# Nanobody swaps against a Regulator of ribonuclease activity B domain

The target, a Regulator of ribonuclease activity B domain-containing protein from Pseudomonadota: MIKNFPNDDDGDVLKGLQEKGVDLNQPRKIEYYCYAENESVAFKIAAKIEDLGYQCDVFHDENASSIDKVYSVYCAQIMVPAYDDIIRTQSELNSALSNFNTKCDGWGTLVE

The starting nanobody: EVQLVESGGGLVQAGGSLRLSCVASGIGASVDYMAWYRQPPGNERDWVATITTRGIYYADSVKGRFTVSRDNAKNTLYLQMNSLEPEDTATYYCWDYWKEIWGQGTLVTVSS

This is the structural model for those sequences.
């Protein structure tokens, strides 16, 4: 279903996907990401979020623009990318992340 | 390595029914997050339906006529196709969301 999207960061991503021809009614692999202070915390985050039914990968970027972006966790779920569901999912992730001094910093999906 | 093999395709008259199977085999095989696609002759591959652990989703063109199901004990995904129309003629493929692999396809021909 094609919709008008709110003028915020999440709406902008959805608008961009629609402009690229992505069918927003079709379930897709959606990746949500956050940063972790170190590798140990990153793996603890991954384990916590995997208990919620996501697939998570820990990423180490030796060339990160700042020290707080060296370790990241990408957590994937298969879902329809509807605006309200994206917002709800980020809220649920932030609740699960509350003890790790981090939050969901964004999301996306591979276009091809 | 996981492999997907479709079967059950054939020639059927319009208004008829056909049931396709997709067997997932190999270490780590599962059918929890799967999709059916189809490629009409001379056209691109189109999404047909998706099954996840949380829901089942259909393209508008097949809603009410096609039903997806699975048998986890056999690692098998099914597509029940009823009220077939000539426009349903295509090679049908299954796809695994997490492993990002395709089956070889099975041909369905619907005659007038």
């Amino acid at each position: 279903m094609i919709k008008n999207f709110p003028n915020d960061d999440d709406g902008d991503v959805l608008k961009g996907l629609q402009e690229k021809g992505v069918d927003l009614n079709q379930p897709r692999k959606i990746e949500y990401y956050c940063y972790a202070e170190n590798e140990s915390v990153a793996f603890k985050i991954a384990a916590k979020i995997e208990d919620l039914g996501y697939q998570c990968d820990v990423f180490h970027d030796e060339n990160a623009s700042s020290i707080d972006k060296v370790y990241s966790v990408y957590c994937a779920q298969i879902m329809v990318p509807a605006y309200d569901d994206i917002i709800r999912t980020q809220s649920e992730l932030n609740s699960a992340l509350s003890n790790f001094n981090t939050k969901c910093d964004g999301w996306g999906t591979l276009v091809e | 390595e996981v492999q997907l093999v479709e079967s059950g395709g054939g020639l059927v008259q319009a208004g008829g029914s056909l049931r396709l199977s997709c067997v997932a085999s190999g270490i780590g095989a599962s059918v929890d997050y799967m999709a059916w696609y189809r490629q009409p002759p001379g056209n691109e591959r189109d999404w047909v339906a998706t099954i996840t652990t949380r829901g089942i989703y259909y393209a508008d063109s097949v809603k009410g006529r096609f039903t997806v199901s699975r048998d986890n004990a056999k690692n098998t995904l099914y597509l029940q196709m009823n009220s077939l129309e000539p426009e349903d003629t295509a090679t049908y493929y299954c796809w695994d969301y997490w492993k990002e692999i395709w089956g070889q396809g099975t041909l369905v021909t619907v005659s007038s």

The site combines target strand residues Arg28, Lys29, Gln55, Ala76, Gln77 and Ile78 with loop residues Asp23, Asn25, Gln26, Pro27 and Val80. Numbering is sequential along each chain and follows no antibody scheme. Every structure, gain, loss and tie described here is a computed estimate, not a measurement.

Every swap is in the nanobody. Each variant is compared with the parent sequence, the best design up to that point.

## Tyr57Lys

What happens when lysine replaces this CDR2 tyrosine? The variant ranks lower, and the parent sequence stays. Tyr57 lies against target Pro27 and Val80, whereas the lysine variant has no reliable placement. A flexible, charged chain probably covers these nonpolar residues less well than a ring.

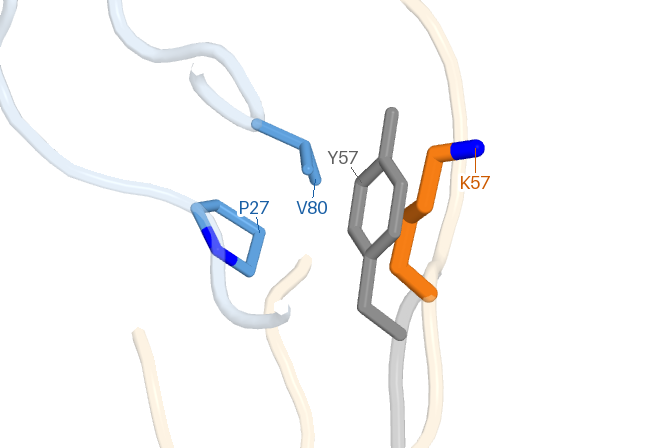
Tyr57Lys beside target Pro27 and Val80, with the old side chain in gray, the new one in orange and target residues in blue. These views use one predicted model apiece and draw its polar contacts as dashes; the text counts only contacts that most of the models share.

## Glu100Gly

How does glycine fare at CDR3 position 100? Predicted binding is stronger, and this becomes the parent sequence. Glu100 forms a salt bridge with target Lys29, while glycine makes no lasting contact, so the contacts do not explain the gain. Exposed salt bridges can be worth little, and glycine may let the loop settle more comfortably.

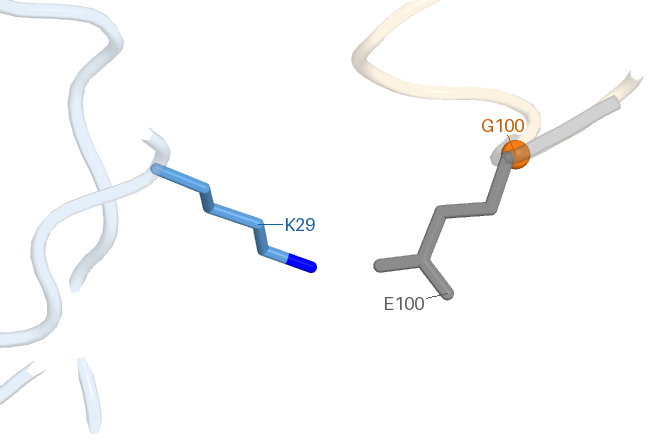
Glu100Gly near target Lys29.

## Thr52Asp, Arg54Met and Tyr57Trp

What do these CDR2 swaps do together? They are predicted to destabilize the complex greatly and are dropped. In the parent sequence, Thr52 grazes target Ile78, Arg54 hydrogen-bonds to target Gln77, and Tyr57 covers target Pro27 and Val80. The variant's position is uncertain. A charge near Ile78 or a larger ring at 57 could be responsible, but neither is tested alone.

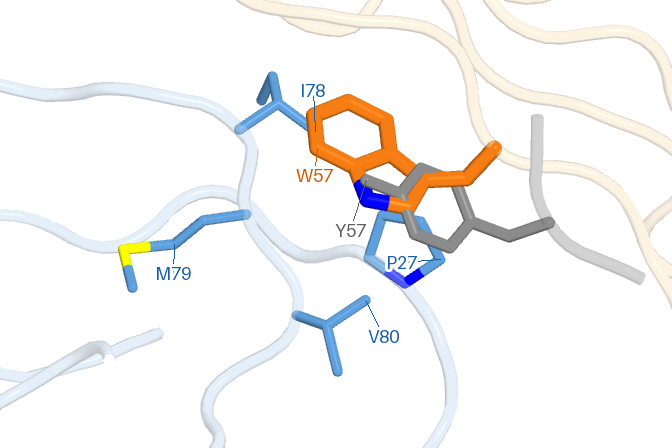
Tyr57Trp with target Pro27, Ile78, Met79 and Val80.

## Thr50Asp, Tyr57Thr and Tyr97Trp

How does the complex respond to these swaps in CDR2 and CDR3? The variant ranks far lower, has no dependable pose and is set aside. All the original residues touch target Pro27, and Tyr97 also hydrogen-bonds to its backbone and meets target Ile78. Adding a charge, removing a ring and enlarging another may be too much around one proline.

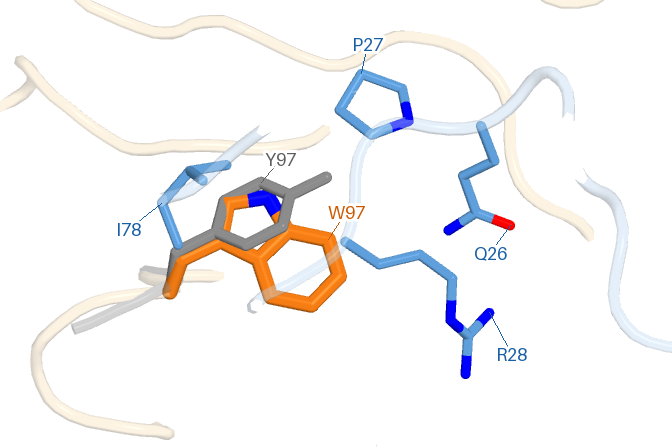
Tyr97Trp laid onto the parent's pose, with target Gln26, Pro27, Arg28 and Ile78.

## Thr50Ser and Tyr97Ile

What follows from serine at 50 and isoleucine at 97? Predicted binding is essentially unchanged, so the parent sequence stays. Ser50 still touches target Pro27. Ile97 gives up the tyrosine's contact and backbone hydrogen bond with Pro27, but keeps target Ile78 and reaches target Arg28.

Elsewhere, nanobody Trp47 leaves target Pro27 and gains target Asp23 and Asn25. Nanobody Thr52 picks up Pro27, and Arg54 loses its bond to target Gln77. The new contacts seem to offset the lost ones.

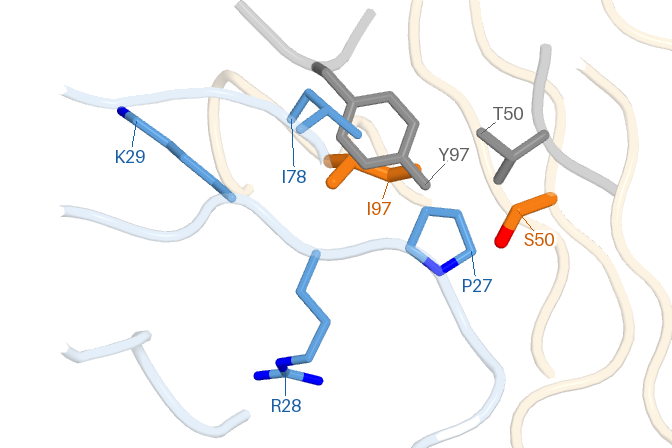
Tyr97Ile and Thr50Ser with target Pro27, Arg28, Lys29 and Ile78.

## Tyr97Thr

And with threonine at 97 as the only swap? Predicted binding is much weaker, and the variant, which cannot be placed reliably, is discarded. Threonine is probably too short to replace the tyrosine's contacts with target Pro27 and Ile78. It also offers less nonpolar surface than isoleucine, although that variant carries Ser50 too.

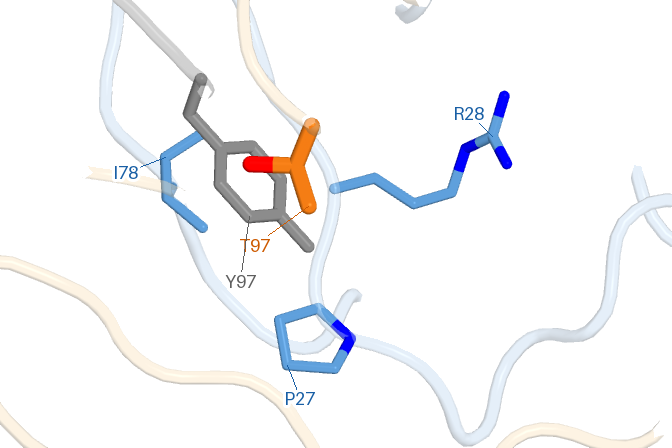
Tyr97Thr with target Pro27, Arg28 and Ile78.

## Arg54Phe, Tyr57Lys and Tyr97Glu

What comes of a ring at 54 and charges at 57 and 97? This variant is predicted to bind far more weakly and is not kept. No clear pose emerges. The swaps remove the arginine that bonds to target Gln77 and both tyrosines around target Pro27. Charged groups likely suit that nonpolar patch poorly, and Tyr57Lys already ranks lower alone.

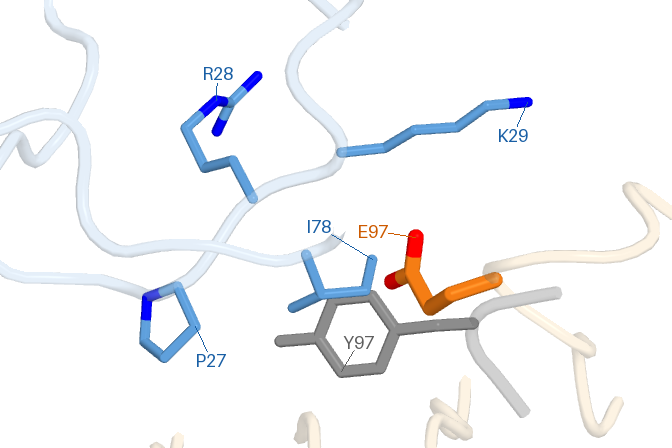
Tyr97Glu with target Pro27, Arg28, Lys29 and Ile78.

## Thr50Val, Tyr57Trp and Tyr97Phe

What if the side chains around target Pro27 become more hydrophobic? The ranking falls sharply, and the parent sequence remains. Valine and phenylalanine each lack a hydroxyl of the original residue, leaving position 97 unable to bond to the Pro27 backbone, while tryptophan adds bulk beside target Val80. With no trustworthy pose, the cause is open, but hydrophobicity alone appears insufficient.

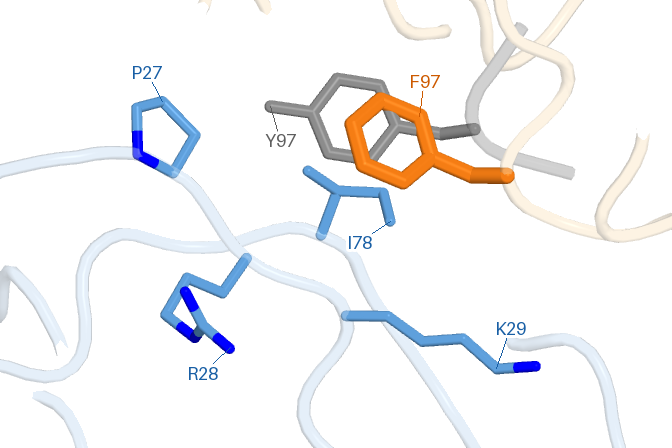
Tyr97Phe with target Pro27, Arg28, Lys29 and Ile78.

## Thr52Ile, Arg54Asn and Ile56Glu

How does this reworking of CDR2 turn out? It is predicted to stabilize the complex and becomes the parent sequence. Ile52 rests against target Ile78, which threonine only brushes, and nanobody Tyr97 gains contact with target Arg28. Asn54 gives up the hydrogen bond to target Gln77, and position 56 has no steady contact before or after. Better nonpolar packing at 52 is a plausible explanation, though the swaps are not separated.

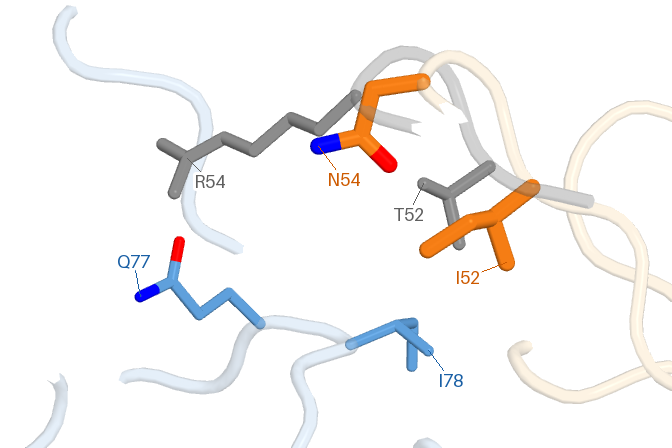
Arg54Asn and Thr52Ile with target Gln77 and Ile78.

## Trp98Val

What does valine do in place of the CDR3 tryptophan? The variant ranks far lower and is dropped. Trp98 spreads across target Lys29, Gln55, Ala76, Gln77 and Ile78, while the valine variant has no well-defined pose. A small branched side chain presumably cannot cover the strand surface that the broad indole ring spans.

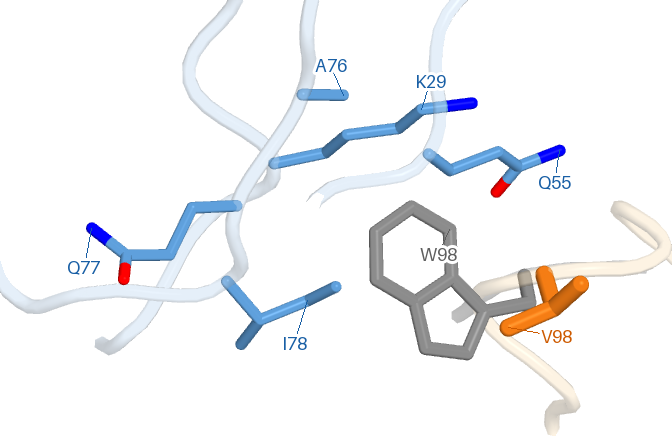
Trp98Val with target Lys29, Gln55, Ala76, Gln77 and Ile78.

## Tyr33Asn and Thr50Asp

How do these polar swaps in CDR1 and CDR2 fare? Predicted binding weakens greatly, so neither is carried forward. Tyr33 leans on target Ile78 and Thr50 on target Pro27, but the variant's placement is unresolved. Losing a ring beside the isoleucine or burying a carboxylate beside the proline could each be costly.

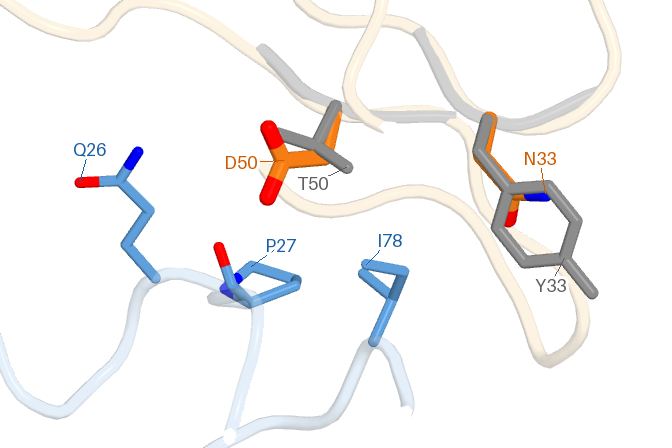
Tyr33Asn and Thr50Asp laid onto the parent's pose, with target Gln26, Pro27 and Ile78.

## Ile52Phe and Tyr57Phe

What is the effect of phenylalanine at both positions? The pair is predicted to destabilize the complex severely and is set aside. Ile52 meets target Ile78, and Tyr57 meets target Pro27 and Val80, whereas the variant has no credible pose. A rigid ring may crowd position 52, or the hydroxyl at 57 may matter in a way the contacts do not show.

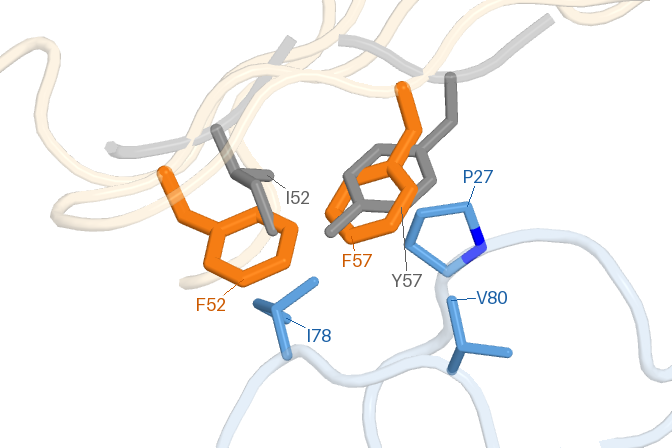
Tyr57Phe and Ile52Phe with target Pro27, Ile78 and Val80.

## Ile52Val and Tyr97Phe

What happens when each side chain is trimmed slightly? The variant is predicted to bind much more weakly, and the parent sequence stays. Val52 and Phe97 both still touch target Ile78, but Phe97 loses the backbone hydrogen bond and the contacts with target Pro27 and Arg28. The tyrosine's hydroxyl may hold its ring in place, though the shorter residue at 52 could contribute to the loss.

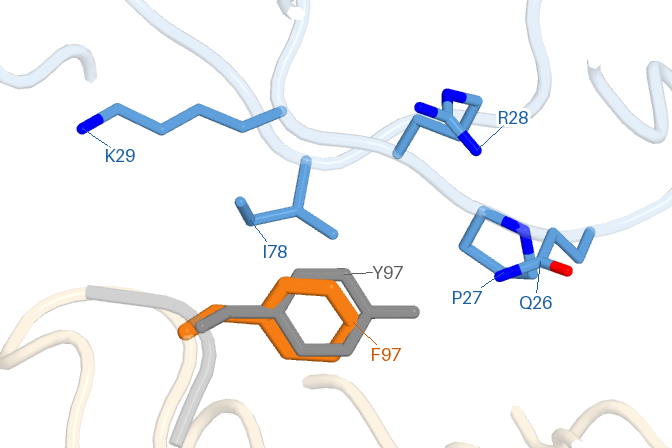
Tyr97Phe with target Gln26, Pro27, Arg28, Lys29 and Ile78.

## Tyr57Trp, Tyr97Glu and Trp98Asp

How does an acidic CDR3 pair fare alongside tryptophan at 57? It ranks far lower and is discarded, with no convincing pose. Acids might seem to complement target Arg28 and Lys29, but they replace rings that cover target Pro27, Ile78 and the neighboring strand surface. Any attraction probably fails to repay that lost packing, and the larger ring near target Val80 may add to the cost.

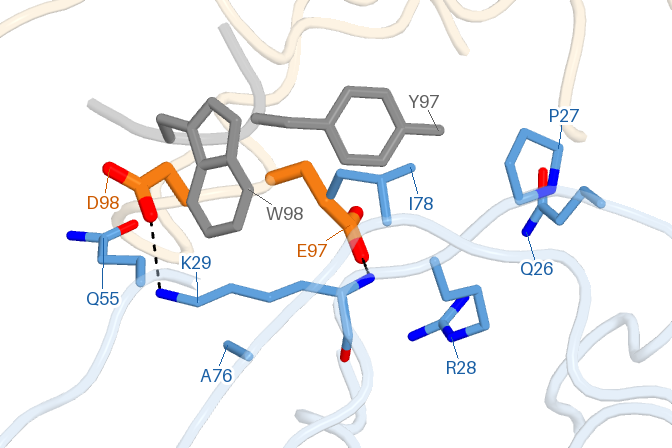
Tyr97Glu and Trp98Asp with target Gln26, Pro27, Arg28, Lys29, Gln55, Ala76 and Ile78.

## Ile52Leu and Thr53Pro

What do leucine and proline bring to CDR2? The variant is predicted to bind more tightly and becomes the parent sequence. Leu52 keeps the contact with target Ile78 and also reaches target Pro27, perhaps because it branches farther from the backbone. Neither residue at 53 makes a lasting target contact, though proline may stiffen the loop. Either swap could account for the gain.

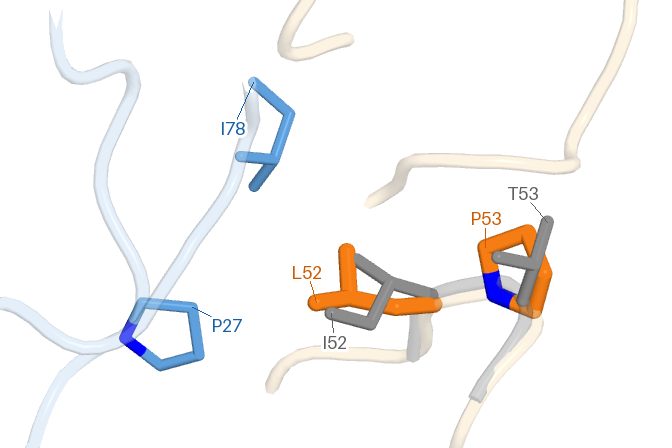
Ile52Leu and Thr53Pro with target Pro27 and Ile78.

## Tyr57Gly

What if position 57 has no side chain? Predicted binding is far weaker, and the tyrosine is retained. Glycine offers nothing to replace the ring against target Pro27 and Val80, and the pose becomes uncertain. Together with the lysine variant, this suggests that covering these residues matters.

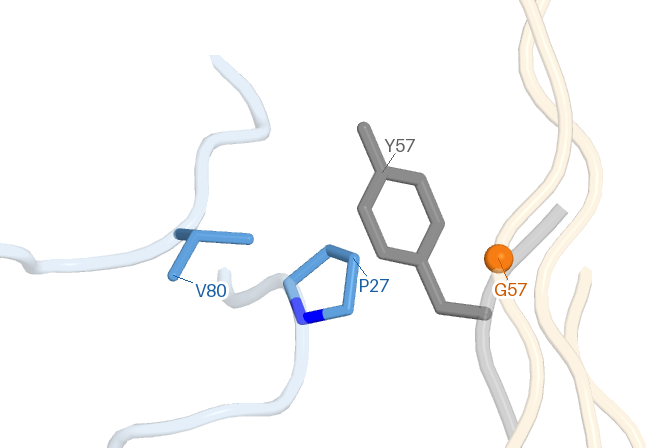
Tyr57Gly with target Pro27 and Val80.

## Thr50Leu

How does leucine do at position 50? It is predicted to destabilize the complex greatly and is not kept. Threonine touches target Pro27, while the leucine variant cannot be positioned reliably. Serine preserves that contact in the variant with Ile97, so the space may favor a small hydroxyl-bearing residue.

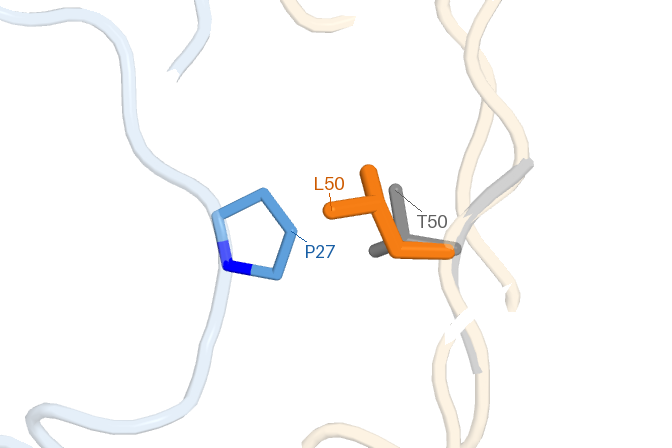
Thr50Leu laid onto the parent's pose, with target Pro27.

## Thr50Asn, Tyr97Ile and Trp98Phe

What happens when isoleucine at 97 comes with asparagine at 50 and phenylalanine at 98? The variant ranks much lower, lacks a settled pose and is dropped. Ile97 cannot make the tyrosine's bond to target Pro27, but it is tolerated alongside Ser50 in an earlier parent. Suspicion therefore also falls on the larger Asn50 beside Pro27 and the smaller Phe98 over the target strands.

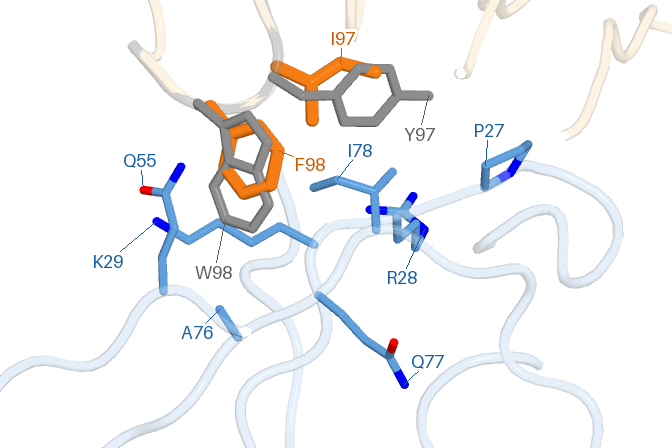
Trp98Phe and Tyr97Ile laid onto the parent's pose, with target Pro27, Arg28, Lys29, Gln55, Ala76, Gln77 and Ile78.

## Leu52Phe and Tyr57Met

What results from a ring at 52 and methionine at 57? Predicted binding is much weaker, and the parent sequence stands. Leu52 bridges target Pro27 and Ile78, and Tyr57 bridges target Pro27 and Val80, while the variant's placement is doubtful. Both replacements are nonpolar, so shape may be the problem, though their effects cannot be told apart.

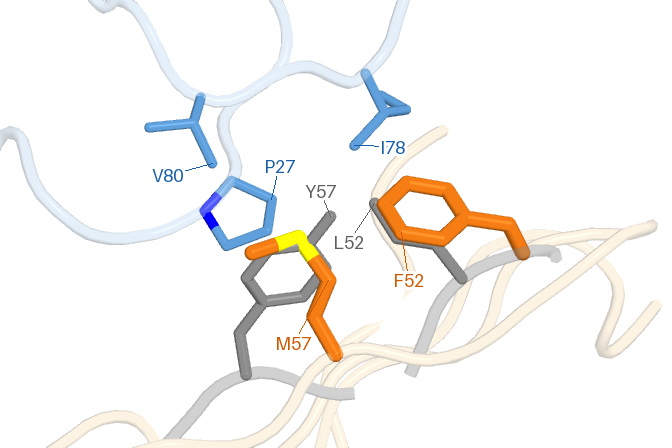
Leu52Phe and Tyr57Met with target Pro27, Ile78 and Val80.

## The best design

The best design carries Thr52Leu, Thr53Pro, Arg54Asn, Ile56Glu and Glu100Gly. It ranks far higher than the starting nanobody, and its predicted interface is moderately confident.

Its sequence: EVQLVESGGGLVQAGGSLRLSCVASGIGASVDYMAWYRQPPGNERDWVATILPNGEYYADSVKGRFTVSRDNAKNTLYLQMNSLEPEDTATYYCWDYWKGIWGQGTLVTVSS

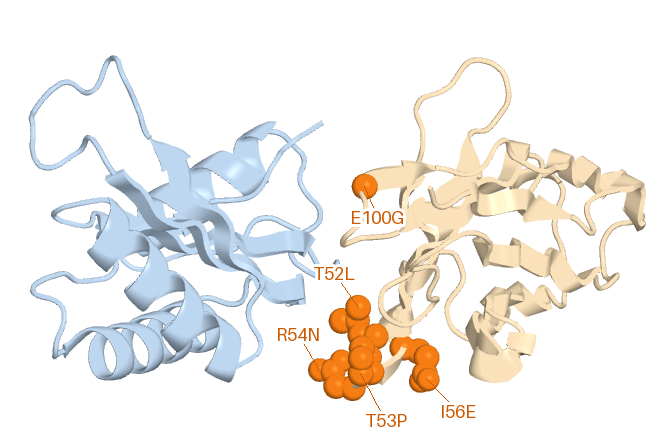
The whole final complex, with the target in pale blue, the nanobody in pale orange and the side chains that differ from the start as orange spheres.

## What this target wants from a binder

The predictions favor close packing around target Pro27 and Ile78. Nanobody Trp98 supplies a broad ring over the strands, Tyr57 covers target Pro27 and Val80, and Tyr97 combines packing with a hydrogen bond to the Pro27 backbone. Isoleucine at 97 holds level only in the variant with Ser50. Nanobody Tyr33 adds contact with target Ile78, while framework Trp47 meets target Gln26 and Pro27 and Tyr37 hydrogen-bonds to Gln26, although none of these is tested alone.

Position 50 appears to need a small hydroxyl-bearing side chain. Position 52 seems to suit a medium aliphatic one such as leucine, though its gains always come with other swaps. The salt bridge to target Lys29 and the hydrogen bond to target Gln77 both look dispensable.

The predictions argue against short side chains at 57, 97 or 98, against leucine at 50, and against lysine at 57. On the less direct evidence of combined swaps, they also disfavor phenylalanine at 52, tryptophan at 57, and acidic residues against the nonpolar patch formed by target Pro27 and Ile78.